# Mutational analysis of a nanobody against a DUF4255 domain-containing protein

The target is a bacterial DUF4255 domain-containing protein.

Target sequence: MTPLDLLEALKAYCEEITKDMRLLVRVQKNSTQAAERPPAVFVGNLPDKESEKKAAPYILLKLLTGKDDNEESICRVRIICVTFSEDKQENYIQCLNLLTRIKTKLLEDVVVDSRFSCQKPIEFIVYDDDLEVYQIGEIMTIWEMQQVERDVRKYLT

Starting nanobody, numbered sequentially along the chain: QVQLQESGGGLVQAGGSLRLSCKASGITLDDYFLTWYRQAPGKERELVALIDPFGTTYTVDSVKGRFTISRDNVQNTVYLEMNNLKPEDTAVYYCNARNLYSPSSYWGQGTQVTVSS

Structure prediction before any mutation:
């Protein structure tokens, strides 16, 4: 199992747990566009500029570190959330609700894609930015990757 | 050292046009929220236009249809195209860059725009 496998599983997981969320999207004067949708989810760097789905609200899944030693295999993943509103209070609440949804679901489910175990602590922050219409926050997560050797577990059993 | 430097301001008659530029050094703008603000004498600084890392733009109602923000990541520059300028657009214009991945934010020194009637 690779760090990319984890990130793709997290993408599908985040899409599923947020699919019912209605977050504000900036609309043009032609009022036929939807004003709310679930967040778009991206793995790694920001995608090509040409995608209409990459406007806020969105979630970015970025690998921060990977560590593989004799006792454990761990990945650290940043879950970056960006929301939009012209009302700063509404935007703060939207971003906090999105972060809380993800954090709460990870605490409840623990295991993603039957393969990746989310460890504690799960830390989050809502940034104090001066972007008017954008609110940014993130969740720092720690993931146990399955090890090849199981000698320690076998000894304990 | 990170610097943002605005240019392109000046004196222009009402109905005229200007193009402001903000060139960055010490950082690359690829993953930044880029904003133009303005401050008229005796007034609070106000947002005019913003472009996010994906290229999605926002402009305030008072300049909608007249001002256009854009970015050029190759030249590491953000632009504000200002058309049909009015005396009430007279202000010092500032660019700002905020990183998507961290709370790092940088400001330019400002460029004066003066619109005469």
């Amino acid at each position: 199992m690779t760090p990319l496998d984890l990130l793709e599983a997290l993408k599908a997981y985040c899409e599923e747990i947020t699919k019912d969320m209605r977050l504000l999207v900036r609309v043009q004067k032609n009022s036929t566009q939807a004003a709310e949708r679930p967040p778009a989810v991206f793995v790694g760097n920001l995608p090509d500029k040409e995608s209409e789905k990459k406007a806020a609200p969105y979630i970015l899944l970025k690998l921060l570190t990977g560590k593989d030693d004799n006792e454990e295999s761990i990945c650290r993943v940043r879950i970056i959330c960006v929301t939009f509103s012209e009302d700063k209070q509404e935007n703060y609440i939207q971003c906090l609700n999105l972060l809380t949804r993800i954090k709460t679901k990870l605490l409840e489910d623990v295991v993603v894609d039957s393969r990746f175990s989310c460890q504690k602590p799960i830390e989050f922050i809502v940034y104090d930015d001066d972007l008017e219409v954008y609110q940014i926050g993130e969740i720092m997560t720690i993931w146990e990757m399955q090890q090849v050797e199981r000698d320690v577990r076998k000894y304990l059993t | 050292q990170v610097q943002l430097q605005e240019s392109g301001g000046g004196l222009v008659q009402a109905g005229g046009s200007l193009r402001l530029s903000c060139k960055a050094s010490g950082i690359t703008l690829d993953d930044y929220f880029l904003t133009w603000y303005r401050q008229a004498p005796g007034k609070e600084r106000e947002l005019v236009a913003l472009i996010d890392p994906f290229g999605t733009t926002y402009t305030v109602d008072s300049v909608k249809g007249r001002f256009t923000i854009s970015r050029d990541n190759v030249q590491n520059t953000v632009y504000l195209e200002m058309n049909n300028l009015k005396p009430e657009d007279t202000a010092v214009y500032y660019c700002n860059a905020r990183n998507l991945y961290s709370p790092s934010s940088y400001w330019g020194q400002g460029t004066q725009v003066t619109v005469s009637s």

All structures and binding outcomes described here are computational predictions, and none comes from an experiment.

## 1. L50Y+T57S

The first variant combines L50Y+T57S in CDR2, and predicted binding is greatly reduced relative to the starting design. Originally, binder Leu50 packs against target Tyr134, while the backbone of binder Thr57 hydrogen-bonds to target Arg26. The variant cannot be placed reliably on the target. A tyrosine may be too bulky beside Tyr134, but the two mutations cannot be judged separately. The starting design remains the current lead.

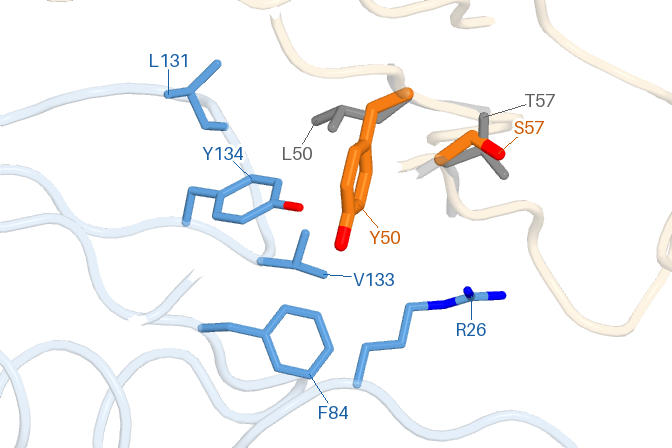
L50Y+T57S overlaid on the starting pose near target Arg26, Leu131 and Tyr134, with old side chains in gray, new ones in orange and target residues in blue. Throughout, dashed lines are the polar contacts of just the one model drawn; the text follows the consensus of the predictions, so the two can differ.

## 2. Y101R

Y101R, in CDR3, produces a large predicted loss. Binder Tyr101 lies across the target's strand residues Leu60, Lys62 and Ile80, and its backbone hydrogen-bonds to target Arg78. With arginine, no dependable binding mode emerges. A positive charge plausibly suits neither the hydrophobic part of this patch nor the nearby Lys62 and Arg78.

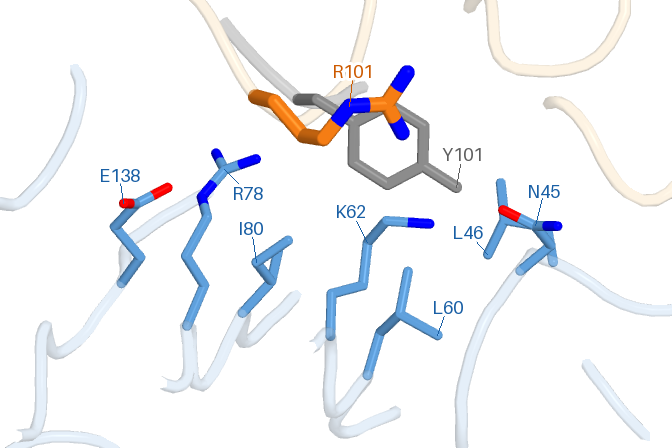
Y101R beside target Leu60, Lys62, Arg78 and Ile80.

## 3. F33V

The CDR1 variant F33V underperforms the current lead in silico by a wide margin. Binder Phe33 sits against a hydrophobic cluster formed by target Leu131, Tyr134 and Ile136. The variant's contacts are uncertain, but the short, branched valine probably cannot cover the surface that the flat ring does.

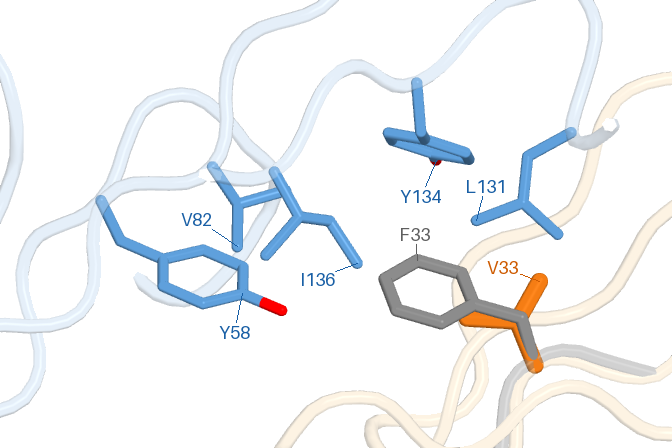
F33V superimposed on the starting pose, with target Leu131, Tyr134 and Ile136.

## 4. R98K

With R98K in CDR3, predicted binding is sharply reduced. Binder Arg98 forms a salt bridge with target Asp129 and rests against both that residue and Leu131. Lysine retains the charge, yet the model settles on no convincing complex. This suggests that the reach of arginine, or its planar group of hydrogen-bond donors, matters in addition to charge.

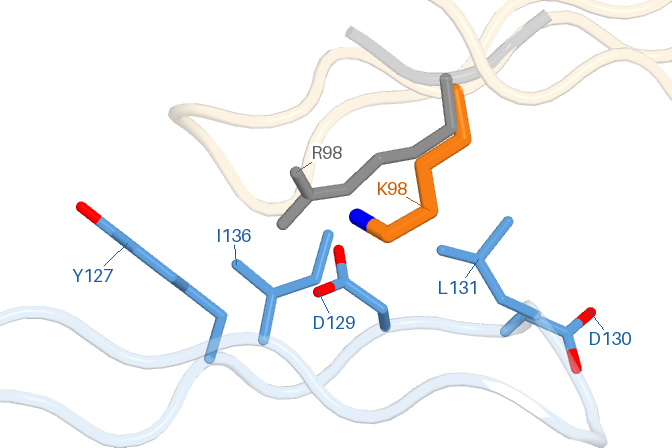
R98K overlaid on the starting pose, with target Tyr127, Asp129 and Leu131.

## 5. Y58R

A large predicted loss follows from Y58R in CDR2. The binder's Tyr58 contacts target Arg26, Glu86 and Val133, whereas the variant has no trustworthy pose. Arginine could in principle pair with Glu86, but it would also bring a positive charge toward Arg26 and remove the ring from Val133.

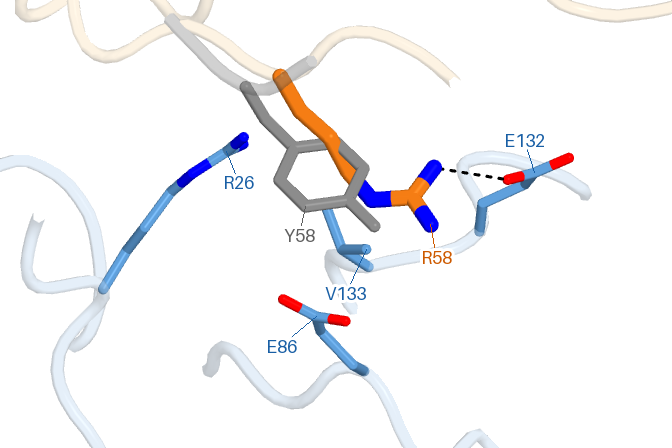
Y58R among target Arg26, Glu86, Glu132 and Val133.

## 6. L100R

L100R, in CDR3, strongly underperforms in silico. Binder Leu100 makes a nonpolar contact with target Leu46, and its replacement leaves the nanobody's placement unresolved. A likely cause is the cost of stripping water from a charged group against a hydrophobic surface.

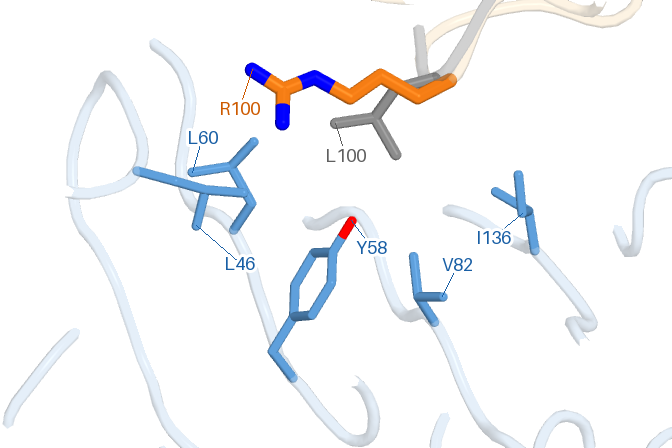
L100R near target Leu46, Tyr58 and Leu60.

## 7. Y58K

Predicted binding is much reduced by Y58K. The tyrosine's packing against target Arg26, Glu86 and Val133 again gives way to a complex too uncertain to interpret. Since lysine and arginine fare alike, binder position 58 appears to prefer a neutral ring to a flexible cation, although the added charge and the missing ring cannot be distinguished as causes.

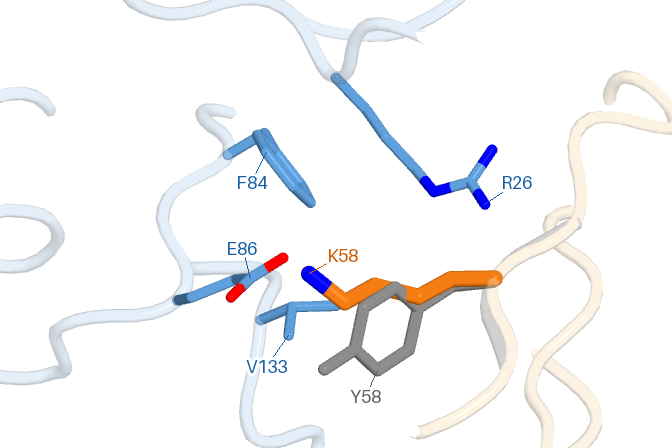
Y58K superimposed on the starting pose, with target Arg26, Glu86 and Val133.

## 8. D52I+F54Y

The CDR2 pair D52I+F54Y gives a large predicted loss. Binder Asp52 touches and hydrogen-bonds to target Tyr134, while binder Phe54 nestles among target Phe42, Leu46, Pro47, Lys54 and Tyr58. No reliable contacts can be assigned to the variant. The isoleucine side chain cannot accept the hydrogen bond, and tyrosine adds a hydroxyl to a largely nonpolar site, so either mutation or both may be responsible.

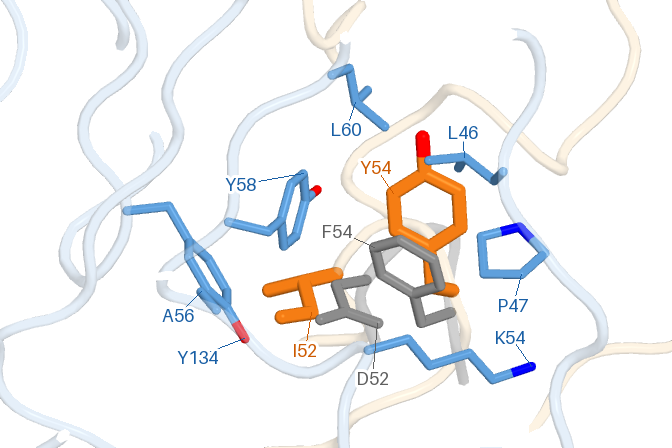
D52I+F54Y overlaid on the starting pose, with target Leu46, Pro47, Lys54, Tyr58 and Tyr134.

## 9. F33W+Y58V

The variant F33W+Y58V underperforms severely in silico. It alters both the binder ring that meets target Leu131, Tyr134 and Ile136 and the one that meets target Arg26, Glu86 and Val133, and the resulting pose is poorly defined. Tryptophan may crowd the first site and valine may underfill the second, but neither effect is isolated.

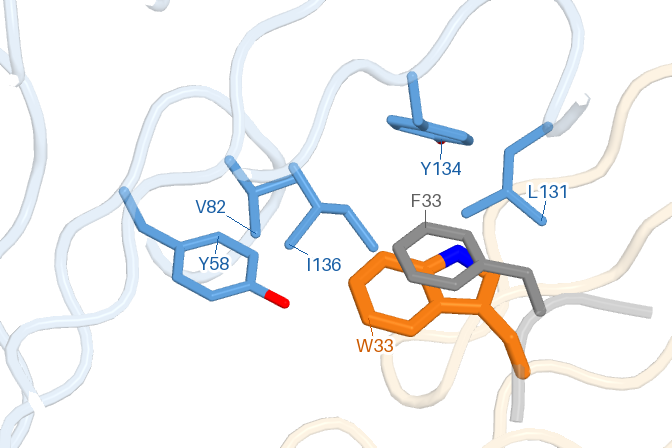
F33W facing target Leu131, Tyr134 and Ile136.

## 10. P53I

For P53I in CDR2, predicted binding is greatly reduced. Binder Pro53 leans on target Leu46, and the isoleucine variant finds no well-supported position on the target. Both residues are nonpolar, so the explanation may lie in shape: proline restricts the backbone and could help orient the binder's neighbouring Asp52 and Phe54.

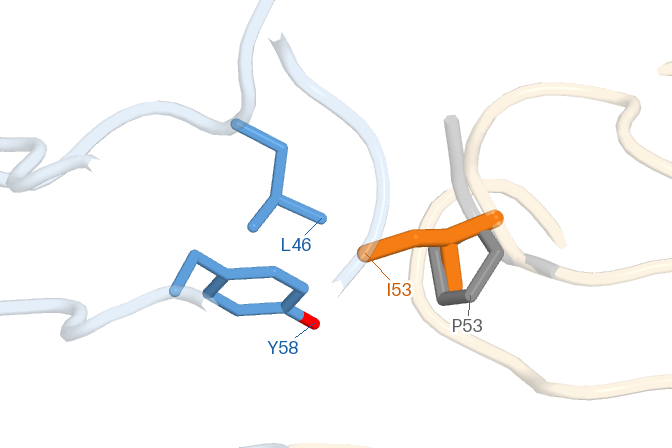
P53I beside target Leu46 and Tyr58.

## 11. T57I+Y101L

With T57I+Y101L, predicted binding is improved, and this variant replaces the starting design as the current lead. Both positions keep their backbone hydrogen bonds, binder Ile57 to target Arg26 and binder Leu101 to target Arg78. In this model, leucine gives up the tyrosine's packing against target Leu60, Lys62 and Ile80. Elsewhere, binder Leu100 gains contact with target Tyr58, and the binder's own Tyr58 loses contact with target Glu86.

These contacts do not readily explain the gain. A smaller residue at 101 may let CDR3 settle differently, or isoleucine may favor a useful CDR2 conformation, but the credit belongs to the pair.

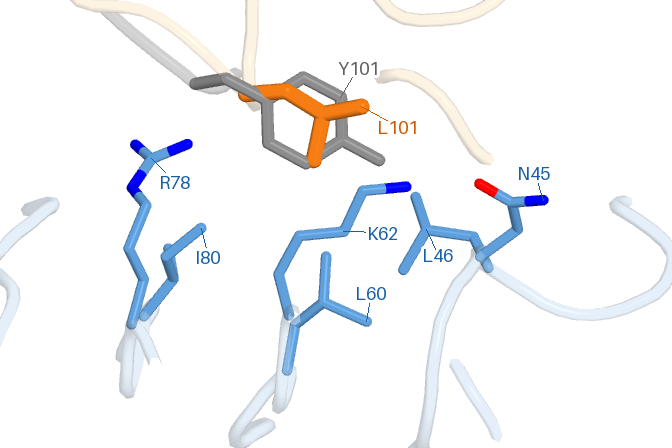
Y101L with target Leu60, Lys62, Arg78 and Ile80.

## 12. F33M

Adding F33M to the new lead causes a large predicted loss. Binder Phe33 still covers target Leu131, Tyr134 and Ile136 in the lead, while the methionine variant has no credible docked arrangement. Methionine is hydrophobic and fairly large, but flexible. Together with the valine result and, less directly, the tryptophan result, this points to a site that fits the size and shape of a phenyl ring.

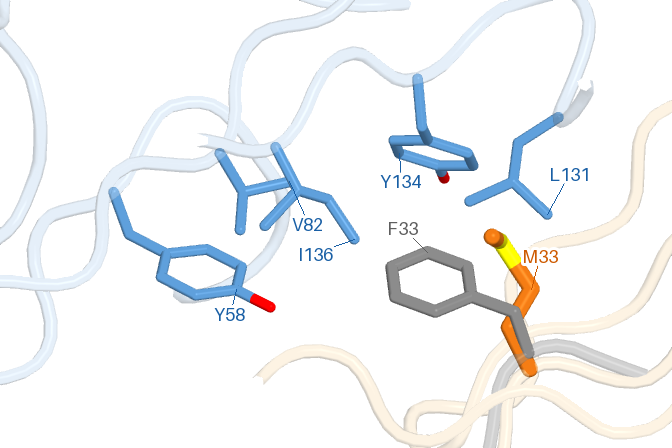
F33M superimposed on the earlier design's pose, with target Leu131, Tyr134 and Ile136.

## 13. T56H

The CDR2 variant T56H outperforms the current lead in silico and is carried forward. Before the mutation, binder Thr56 only grazes target Arg26, Ala55 and Tyr134, whereas His56 packs against Ala55. The larger imidazole side chain seems to span a gap that threonine leaves, while remaining polar enough to tolerate exposure to water.

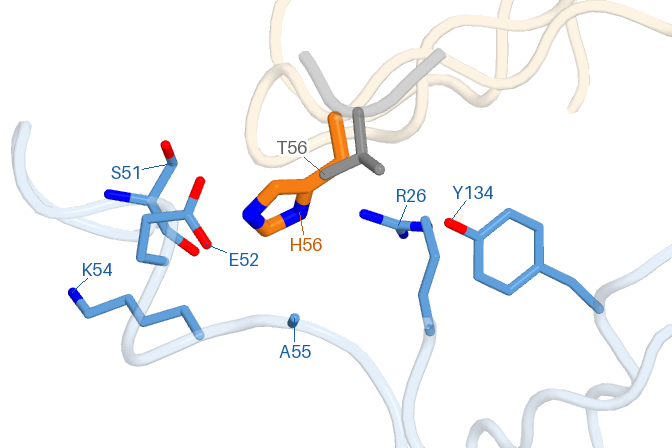
T56H near target Arg26, Ser51, Ala55 and Tyr134.

## 14. D31Y+S102G

D31Y+S102G yields a predicted gain and becomes the current lead. In CDR1, binder Asp31 already touches target Leu46; Tyr31 keeps that contact and adds a hydrogen bond to the Leu46 backbone. In CDR3, position 102 makes only marginal contact with target Arg78, whether serine or glycine. Binder Phe54 meanwhile loses its contact with target Pro47.

A neutral ring is a plausible partner for leucine, and the added hydrogen bond may help. Glycine could also relax CDR3, however, so the gain cannot be assigned to Tyr31 alone.

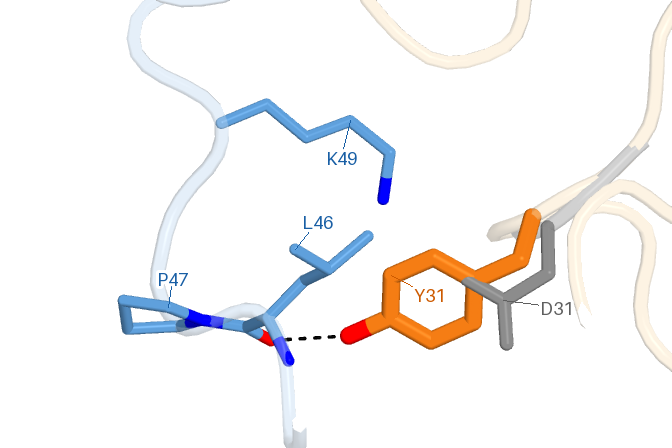
D31Y alongside target Leu46, Pro47 and Lys49.

## 15. I57T+L101F

Predicted binding is sharply reduced by I57T+L101F, and the lead is retained. The backbone hydrogen bonds to target Arg26 and Arg78 both persist. Binder Leu101 packs against target Leu60 in the current lead, and Phe101 extends this packing to Lys62 and Ile80, so the contacts offer no evident reason for the loss.

This variant roughly reverses variant 11. Both comparisons favor Ile57 with Leu101 over threonine with an aromatic residue, without revealing which position matters more. Broader packing does not by itself mean better predicted binding.

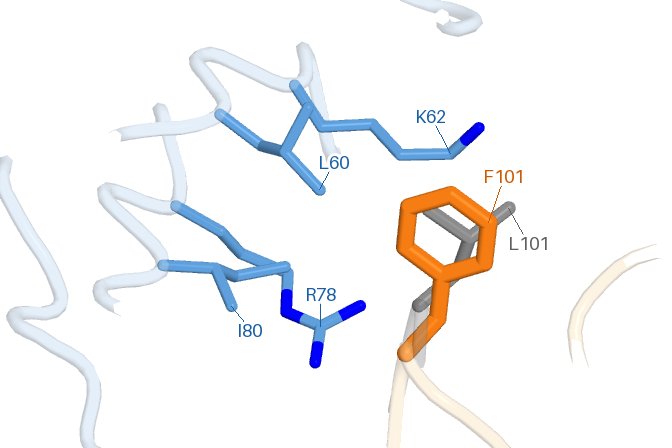
L101F against target Leu60, Lys62, Arg78 and Ile80.

## 16. L100P

L100P underperforms the current lead in silico by a large margin. Binder Leu100 now rests on target Tyr58 and Leu60, and with proline the complex is no longer modelled with confidence. Proline has less reach and may distort CDR3 next to the backbone bond between binder Leu101 and target Arg78. Taken with L100R, the result suggests a need for a nonpolar side chain that projects well out from the loop.

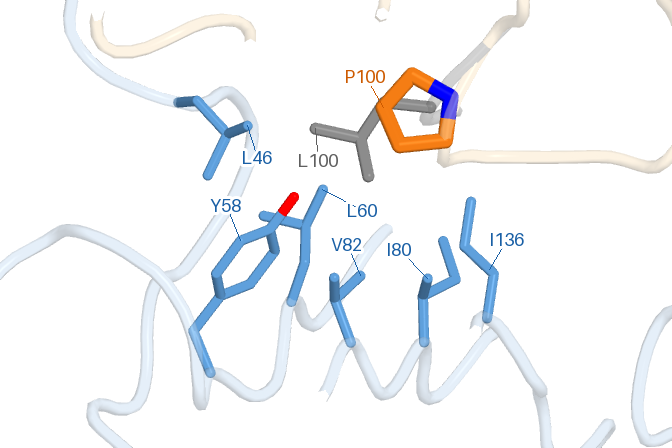
L100P near target Leu46, Tyr58 and Leu60.

## The final design and the target's preferences

The best design overall is variant 14, which carries D31Y+T56H+T57I+Y101L+S102G. It far outperforms the starting nanobody in silico, and its interface is predicted with confidence.

Final sequence: QVQLQESGGGLVQAGGSLRLSCKASGITLDYYFLTWYRQAPGKERELVALIDPFGHIYTVDSVKGRFTISRDNVQNTVYLEMNNLKPEDTAVYYCNARNLLGPSSYWGQGTQVTVSS

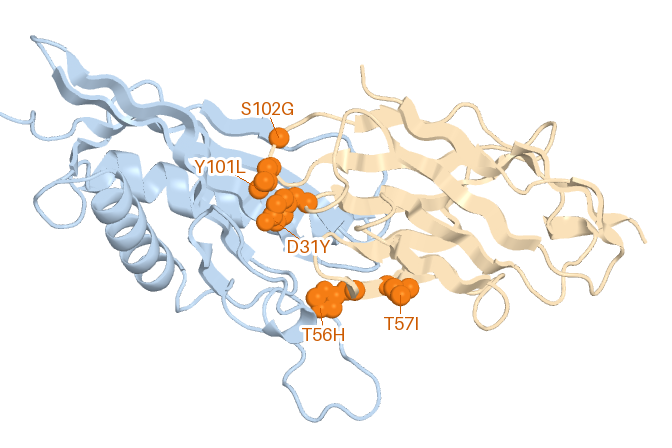
The whole final complex, with the target in pale blue, the binder in pale orange and the side chains that differ from the start as orange spheres.

The predictions favor a binder that closely fits the target segment from Tyr127 to Ile136. Binder Phe33 and Leu50 supply a phenyl ring and an aliphatic side chain for the hydrophobic surface around target Leu131 and Tyr134. Around them, binder Leu47 meets target Leu131 and Glu132, binder Tyr58 meets Glu132 and Val133, and binder Pro103 meets Tyr127. The polar anchors are binder Arg98, paired with target Asp129; binder Asp52, hydrogen-bonded to target Tyr134; and the binder's framework Tyr37, bonded to the backbone of target Asp130.

On the neighbouring surface around target Tyr58 and Leu60, the models favor nonpolar side chains, provided by binder Phe54, Leu100 and Leu101. Binder Ile57 and Leu101 are favored as a pair, with their backbones bonded to target Arg26 and Arg78. Rings that can also hydrogen-bond appear to suit binder positions 56 and 31. In the final model His56 touches target Ala55 and bonds to the backbone of target Ser51, while Tyr31, tested only with Gly102, engages target Leu46.

The predictions argue against positive charges at binder positions 58, 100 and 101, lysine for Arg98, isoleucine for Pro53, proline at 100, and the tested substitutes for Phe33. They favor preserving the hydrophobic centre and its polar anchors while improving lightly engaged positions such as 56.